Designing a minibinder for a Shewanella CIA30 family protein

The target is a CIA30 family protein from Shewanella, possibly a single domain of it.

Target sequence: MINIGQWQIINDTVMGGVSRSQVDTVNRQLHFSGTVSIANNGGFASIKAPISISPVNSTPAVLNPNKPTIKITVKGDGNCYQLRLQTCESIYDSPKNYQSYFTTAANQWQHFYFSHEQFVESYRGQVFPQRPHPNLAALSHIGFLIANQRNQDFHLIIGNIELIDANQTLN

Starting binder sequence: PESLDDMTLSELRDRAKSMAKALRKLAKNDDDENYDWLVDPGGMTFLMLLAKIAEKEAEEERAQ

Computed backbone of the complex, before any changes:
């Protein structure tokens, strides 16, 4: 069971950029939209939310498996986006960031499936594909980012985010 | 410009200097609760800019 908290907008204004975005819930769907600008050392827009995963009470060892998959159901605009994860193993460890890209078709509902192996650790923009993949049991935050190095309007509708058993993706 | 592709090599290099300064300043404010999430996309855009500069340098070398 996934519990997602409040979405926070995090745009390139931290670098002096001028990208603008909003996140709204419309008809139980999350709308992430705005304008990316490369002006003033900018070029990205993002949203981030705390997330927790609770085991479904029946056979806890089944949901502790090495293979949970994140499934997202989105309606995009033809843009390429990142799904971003942050994990924190303990209060004494620094958080770790991970990313995986997905490219949307314009105005079409799509499903994307992300096993833990599809994420790569990133630090200060550099990716480390040889480092371990995320431990989804330590997942603390989830997010979406757009950064295509051009001025553009964007609109990503997120209809659902769910954790599923890897065996369910084979059908 | 609408994208990095519309910028001259000189403009891209000036942007790289400016962006490096912005990133160093951001790195000094490391007590922000969103710090790791904030610095990562900024660093990514900087590395993409450096890749674009290298691409344009190769194009200009072939054109002379």
């Amino acid at each position: 069971m996934i519990n997602i908290g409040q979405w926070q907008i995090i745009n390139d204004t931290v670098m002096g950029g001028v990208s603008r975005s909003q996140v709204d819930t419309v008809n139980r769907q999350l709308h992430f939209s705005g304008t990316v600008s490369i002006a003033n050392n900018g070029g990205f827009a993002s949203i981030k939310a705390p997330i927790s995963i609770s085991p479904v009470n029946s056979t806890p060892a089944v949901l502790n498996p090495n293979k949970p998959t994140i499934k997202i159901t989105v309606k995009g605009d033809g843009n390429c986006y990142q799904l971003r994860l942050q994990t924190c193993e303990s209060i004494y460890d620094s958080p770790k960031n991970y990313q995986s890209y997905f490219t949307t078709a314009a105005n079409q509902w799509q499903h994307f499936y992300f096993s833990h192996e599809q994420f790569v650790e990133s630090y200060r923009g550099q990716v480390f594909p040889q480092r371990p993949h995320p431990n989804l049991a330590a997942l603390s935050h989830i997010g979406f980012l757009i950064a295509n190095q051009r001025n553009q309007d964007f609109h990503l509708i997120i209809g659902n985010i769910e954790l599923i058993d890897a065996n369910q993706t084979l059908n | 410009p609408e994208s990095l592709d519309d910028m001259t090599l000189s403009e891209l290099r000036d942007r790289a200097k400016s962006m490096a300064k912005a990133l160093r300043k951001l790195a000094k404010n490391d007590d922000d609760e969103n710090y790791d999430w904030l610095v990562d996309p900024g660093g990514m855009t900087f590395l993409m800019l450096l890749a674009k500069i290298a691409e344009k340098e190769a194009e200009e070398e072939r054109a002379q």

Every structure here is predicted, and every verdict on binding is computed from those structures rather than measured.

Round 1. Q: The starting binder, our first baseline, receives S3→Y and R15→N. Its S3, in the opening loop, rests against target R150. Its R15, in the first helix, touches target I38 and N41 and hydrogen-bonds to the backbone of target I38 and G42. Would this variant be a stronger or a weaker candidate for binding?

A: Far weaker, the prediction says, and the baseline stays. The variant cannot be placed reliably on the target, so there are no new contacts to read. Tyrosine may crowd the loop, or asparagine may lack arginine's reach, but the two effects cannot be separated.

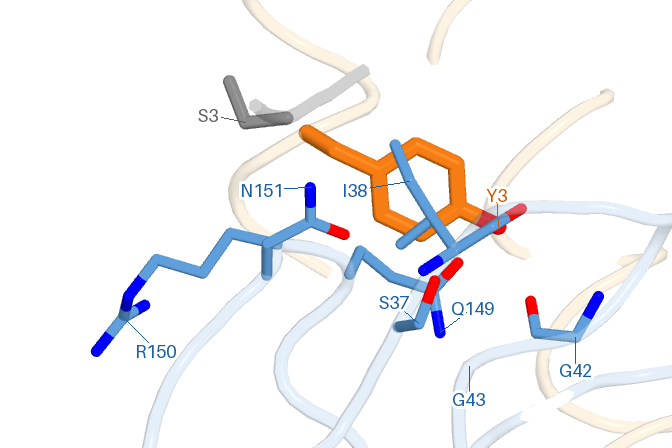
S3→Y is laid onto the baseline's pose near target Q149, R150 and N151, with the old side chain gray, the new one orange and target residues blue. These views use one predicted model apiece and draw its polar contacts as dashes; the text follows the consensus of the predictions, so the two can differ.

Round 2. Q: Binder L4, also in the opening loop, lies against target Q149 and shares a backbone hydrogen bond with it. Judge the L4→Y variant: does predicted binding drop?

A: No, it holds steady, and leucine stays. Y4 keeps its hold on Q149 and also reaches target I38. Binder A22 meets target M15, but binder R15 loses its packing against I38 and its bond to target G42. The ring seems to trade one set of contacts for another.

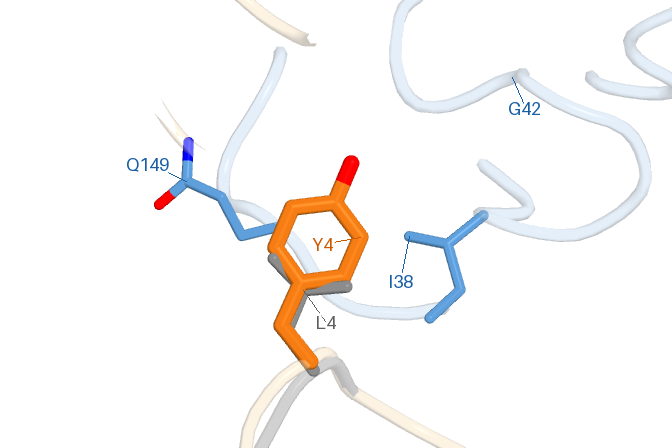
L4→Y is shown with target I38, G42 and Q149.

Round 3. Q: Binder L23, in the first helix, presses against target M15. Can the L23→M variant out-bind the baseline in the model?

A: No, it ties, so L23 remains. Methionine touches the same target residue. Both side chains are hydrophobic, similar in size and comfortable in a helix, which probably makes them interchangeable here.

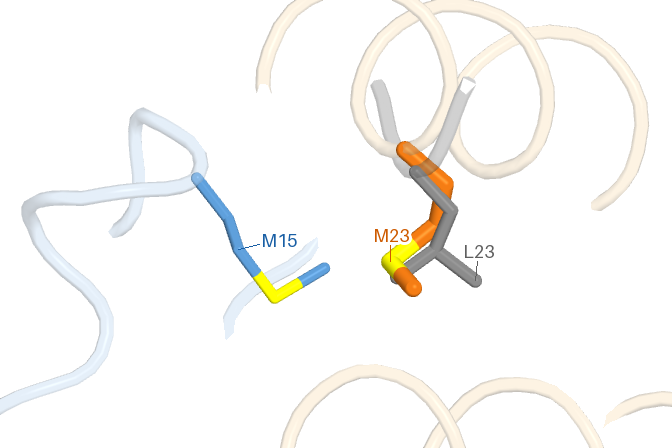
L23→M is shown beside target M15.

Round 4. Q: Binder M19, in the first helix, contacts target M15 and N41, while binder L47, in the second helix, contacts target Q126. Is the pairing of M19→H and L47→Q predicted to be harmful or helpful to the complex?

A: Helpful, and both substitutions enter the baseline. H19 and Q47 keep their predecessors' partners, while binder R15 stops packing against target I38, so the contacts do not explain the gain. More polar side chains may suit the target's asparagine and glutamine, but neither substitution can be credited alone.

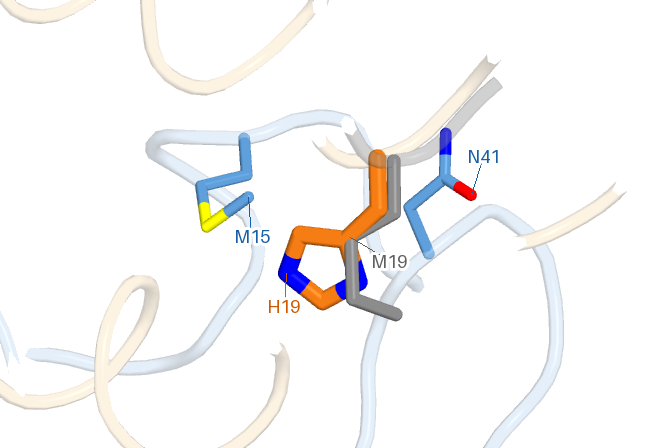
M19→H is shown with target M15 and N41.

Round 5. Q: The new binder H19 sits against target M15 and N41. Would the H19→Q variant be a stronger or a weaker candidate?

A: Neither; it is predicted to be equivalent, and histidine stays. Q19 gives up M15 but keeps N41, adding a backbone hydrogen bond to it. Elsewhere, binder S3 bonds to the backbone of target Q149, binder R15 regains target I38, and binder L26 touches target V14. The histidine ring appears dispensable.

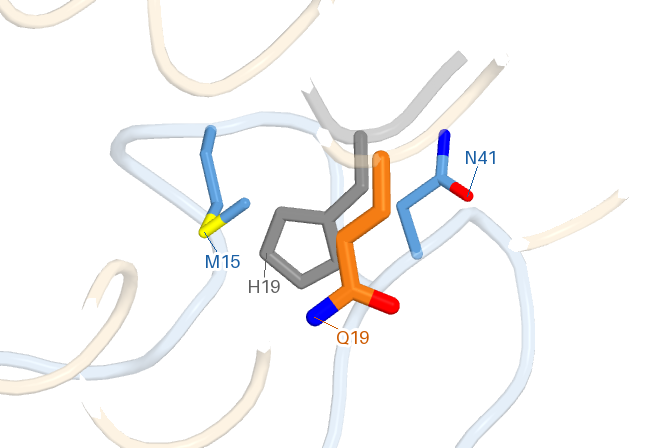
H19→Q is shown with target M15 and N41.

Round 6. Q: Binder R15 currently hydrogen-bonds to the backbone of target I38 and leans on target N41. Judge the R15→Y variant: does computed binding drop?

A: Yes, it drops, and arginine is kept. Y15 still touches N41 and bonds to the backbone of target I38, N41 and G42. Binder A22 and L26 gain packing, though binder P1 loses its bond to target N151. The contacts give no clear reason for the decline. A flexible, positively charged side chain may suit this target loop better than a rigid ring does.

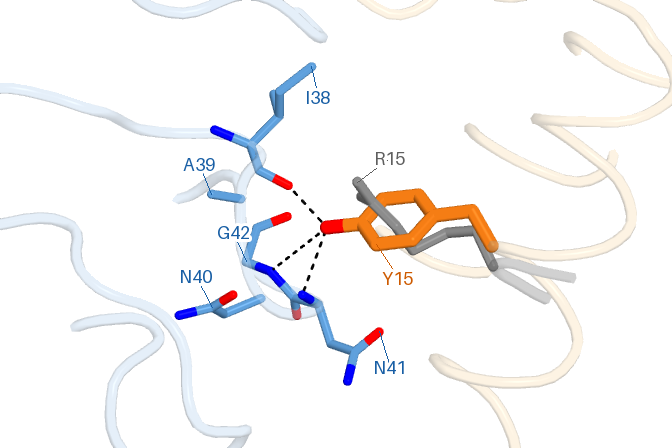
R15→Y is shown beside the target loop from I38 to G42.

Round 7. Q: Binder Q47 lies against target Q126 from within the second helix. Can the Q47→P variant out-bind the baseline in the prediction?

A: No, it falls far short and is set aside. P47 only grazes target G125 and Q126, and binder T45 loses contact with target F44. Proline has little reach and no backbone NH for helical hydrogen bonding, so it probably both abandons Q126 and disturbs the helix.

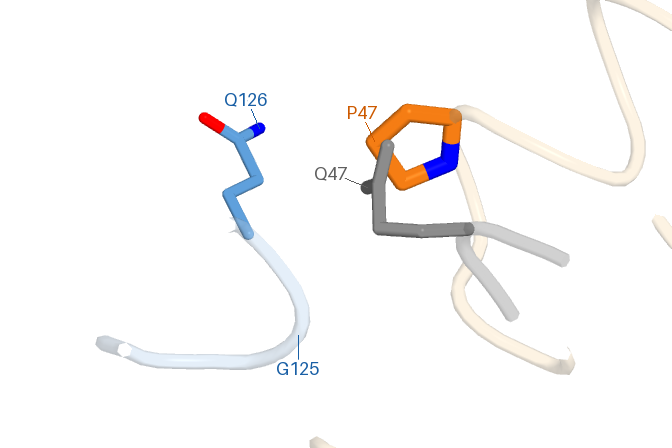
Q47→P is shown with target G125 and Q126.

Round 8. Q: One step along that helix, binder M48 touches target Q149. Is M48→Y expected to be harmful or helpful?

A: Neither; it is roughly neutral, and methionine stays. Y48 also rests on Q149. Binder S3, L4 and N34 pick up contacts with target Q149, I38 and I10 respectively, while binder P1, M44 and T45 let go of target N151, L145 and F44. The ring seems to fit, with gains and losses that may cancel.

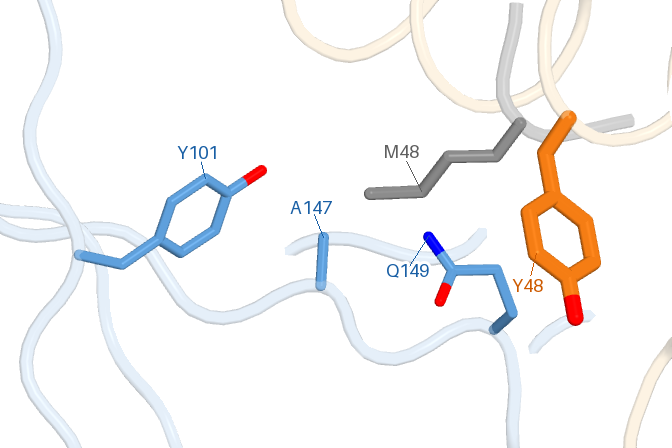
M48→Y is shown with target Y101, A147 and Q149.

Round 9. Q: Binder E2, in the opening loop, hydrogen-bonds to target N151 through both its backbone and its side chain. Would the E2→A variant be a stronger or a weaker candidate?

A: Neither; the model finds it equivalent, and E2 is retained. A2 preserves only the backbone bond. Binder P1 loses its own bond to N151, while binder S3, N34 and L38 gain contacts with target Q149, I10 and V14. The glutamate side chain apparently contributes little.

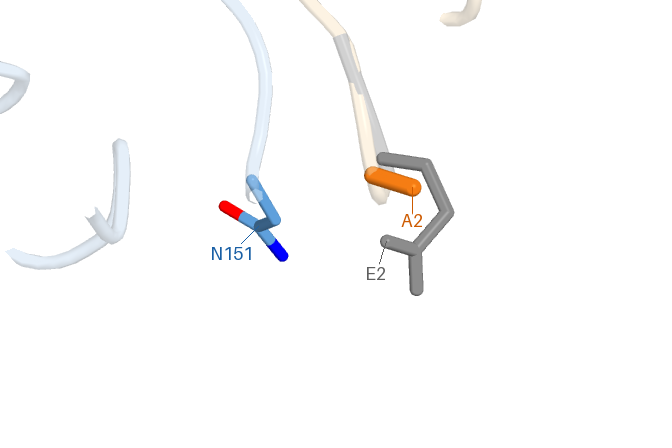
E2→A is shown beside target N151.

Round 10. Q: We return to binder Q47 and its packing against target Q126. Judge the Q47→N variant: does modelled binding drop?

A: Yes, it drops, so glutamine stays. N47 bonds to the backbone of target G125 but no longer packs against Q126. Binder M44 also loses target L145, although binder N34, D36 and W37 gain contacts. Asparagine is one carbon shorter and less favorable in a helix. Since leucine and glutamine both reach Q126, whereas proline and asparagine lose that packing, length and helix preference probably matter here.

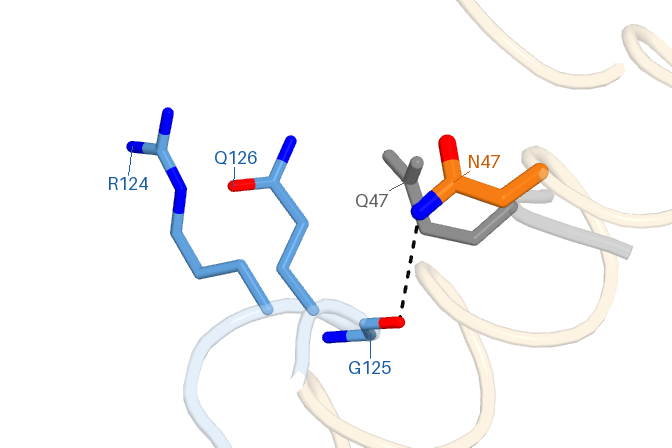
Q47→N is shown with target R124, G125 and Q126.

Round 11. Q: The first helix receives R15→I and L23→N. Binder R15 bonds to the backbone of target I38 and touches target N41, and binder L23 covers target M15. Can this variant out-bind the baseline, as computed?

A: No, it falls far short, and neither substitution is kept. The model finds no dependable binding position. Isoleucine's side chain cannot hydrogen-bond as arginine's does, and asparagine puts a polar group against a hydrophobic methionine. Either or both could be responsible.

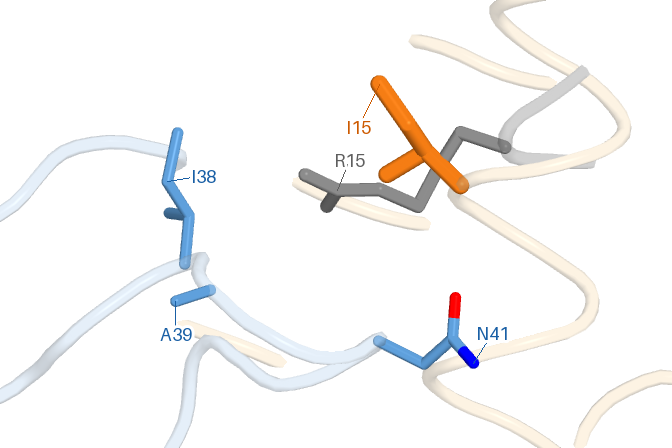
R15→I is laid onto the baseline's pose near target I38, A39 and N41.

Round 12. Q: Binder S3 rests against target R150. Is S3→V predicted to be harmful or helpful to the complex?

A: Very harmful, and serine remains. V3 still touches R150, so the contacts alone do not account for the loss. A branched side chain may constrain the loop, and valine lacks the hydroxyl that can reach the backbone of target Q149 in some of these models. A need for a small polar residue would also fit round 1.

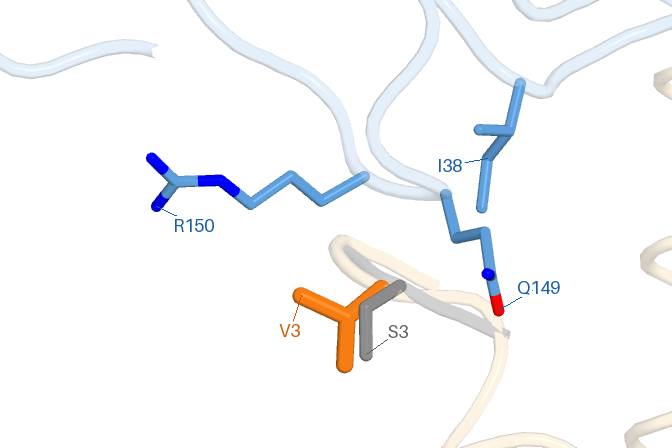
S3→V is shown with target I38, Q149 and R150.

Round 13. Q: Binder G42, in the second helix, makes only glancing contact with target M15 and F44. Would the G42→R variant be a stronger or a weaker candidate?

A: Much weaker, according to the model, and the baseline is unchanged. R42 does pack against M15, but a long, charged side chain is probably hard to accommodate beside these hydrophobic residues.

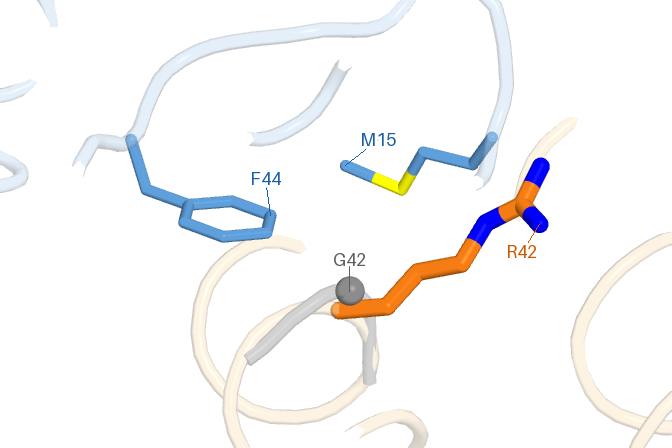
Binder G42→R is shown with target M15 and F44.

Round 14. Q: The same binder G42 still just brushes target M15 and F44. Judge the G42→S variant: does predicted binding drop?

A: No, it climbs, and S42 joins the baseline. Serine packs against target M15, while binder N34 and L38 gain contact with target I10 and V14. Since arginine also reaches M15, touching it is not enough. The space probably suits a small, uncharged side chain, and serine may also steady the helix better than glycine.

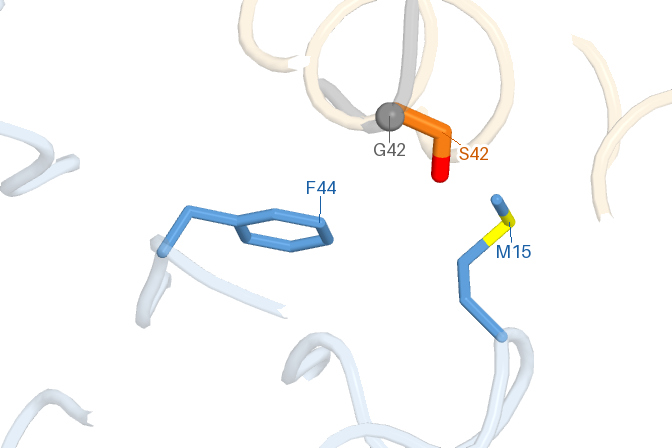
Binder G42→S is shown with target M15 and F44.

Round 15. Q: Next door in the second helix, binder P41 packs against target F44 and L145. Can the P41→A variant out-bind the baseline in the model?

A: Yes, it can, and it becomes the baseline. A41 keeps F44 and gives up L145. Binder S3 bonds to the backbone of target Q149, and binder L26 and D36 meet target V14 and P95. Alanine restores a backbone NH and favors helices, so it may let the binder settle more comfortably.

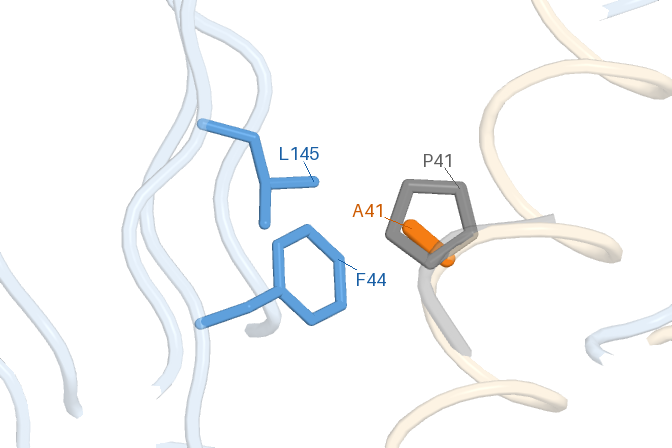
P41→A is shown with target F44 and L145.

Round 16. Q: Binder H19 touches target M15 and N41 and now makes a backbone hydrogen bond to N41. Binder A27, in the same helix, hardly reaches target R124. Is combining H19→M with A27→I computed to be harmful or helpful?

A: Neither; it is roughly neutral, and the pair is not adopted. M19 retains only the packing against N41, while I27 reaches R124. Binder R15 exchanges its packing on N41 for a bond to the backbone of target G42, binder Q47 gains target G125, and binder L26 loses target M15. Both substitutions may be mild, or they may offset each other.

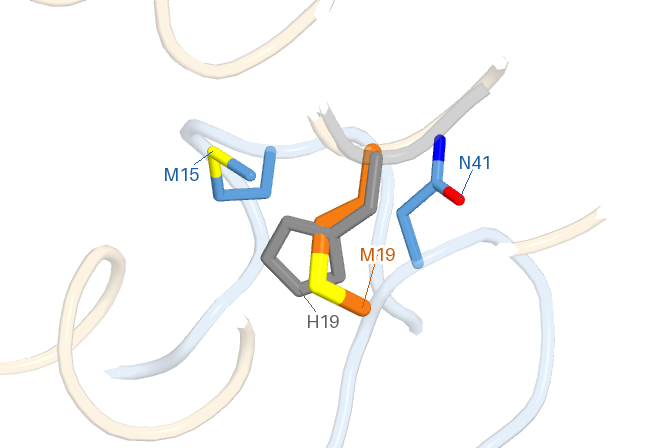
H19→M is shown with target M15 and N41.

Round 17. Q: Binder E2 still holds target N151 by both backbone and side chain. Would the E2→Y variant be a stronger or a weaker candidate?

A: Neither; its predicted binding is about the same, and glutamate stays. Like alanine, tyrosine keeps just the backbone bond. With such different side chains performing alike, this position probably works through its main chain.

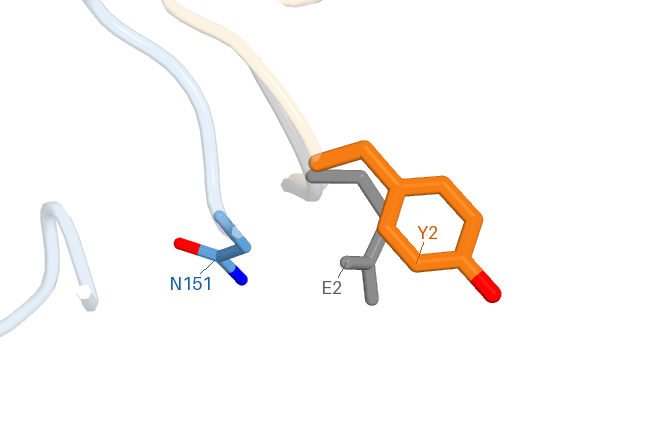
E2→Y is shown beside target N151.

The best design is the baseline from round 15, carrying M19→H, P41→A, G42→S and L47→Q. It has a confidently modelled interface and is predicted to bind far better than the starting design.

Final binder sequence: PESLDDMTLSELRDRAKSHAKALRKLAKNDDDENYDWLVDASGMTFQMLLAKIAEKEAEEERAQ

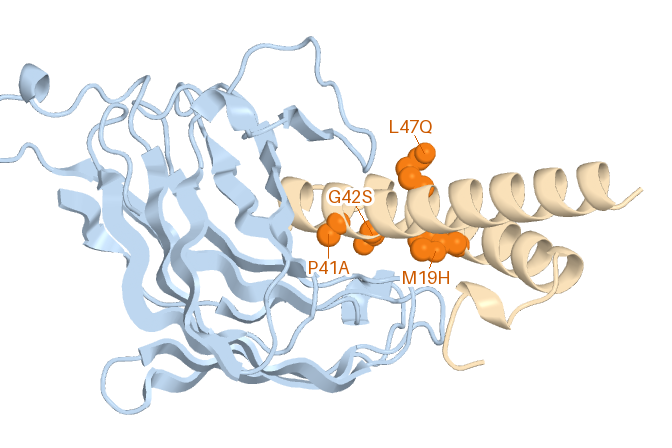
The whole final complex shows the target in pale blue and the binder in pale orange, with side chains that differ from the start as orange spheres.

What does this target want from a binder? The predictions favor an interface built around the second helix. Binder W37 packs against target I10, K48, R84, Q86 and G143. Binder D40 forms a salt bridge with target R84 and hydrogen-bonds along target S122 to G125. Neither is varied here, so the case for a large aromatic and an acid rests on their contacts. Further along, the predictions prefer alanine at binder 41, against target F44, and small, uncharged serine at 42, against target M15. Binder 47 appears to need a longer, helix-friendly side chain such as glutamine to reach target Q126.

In the first helix, the models favor arginine at binder 15, facing target I38 and N41, and hydrophobic residues at 23 and 26, covering target V14 and M15. The opening loop holds target Q149 to N151 largely through backbone bonds and does best with serine at 3. Binder positions 2, 4, 19 and 48 tolerate the alternatives tried.

The predictions argue against proline at binder 41 or 47, arginine at 42, asparagine at 47, valine at 3 and tyrosine at 15. They also suggest caution about counting on a new contact, because several variants gain one and still fare worse.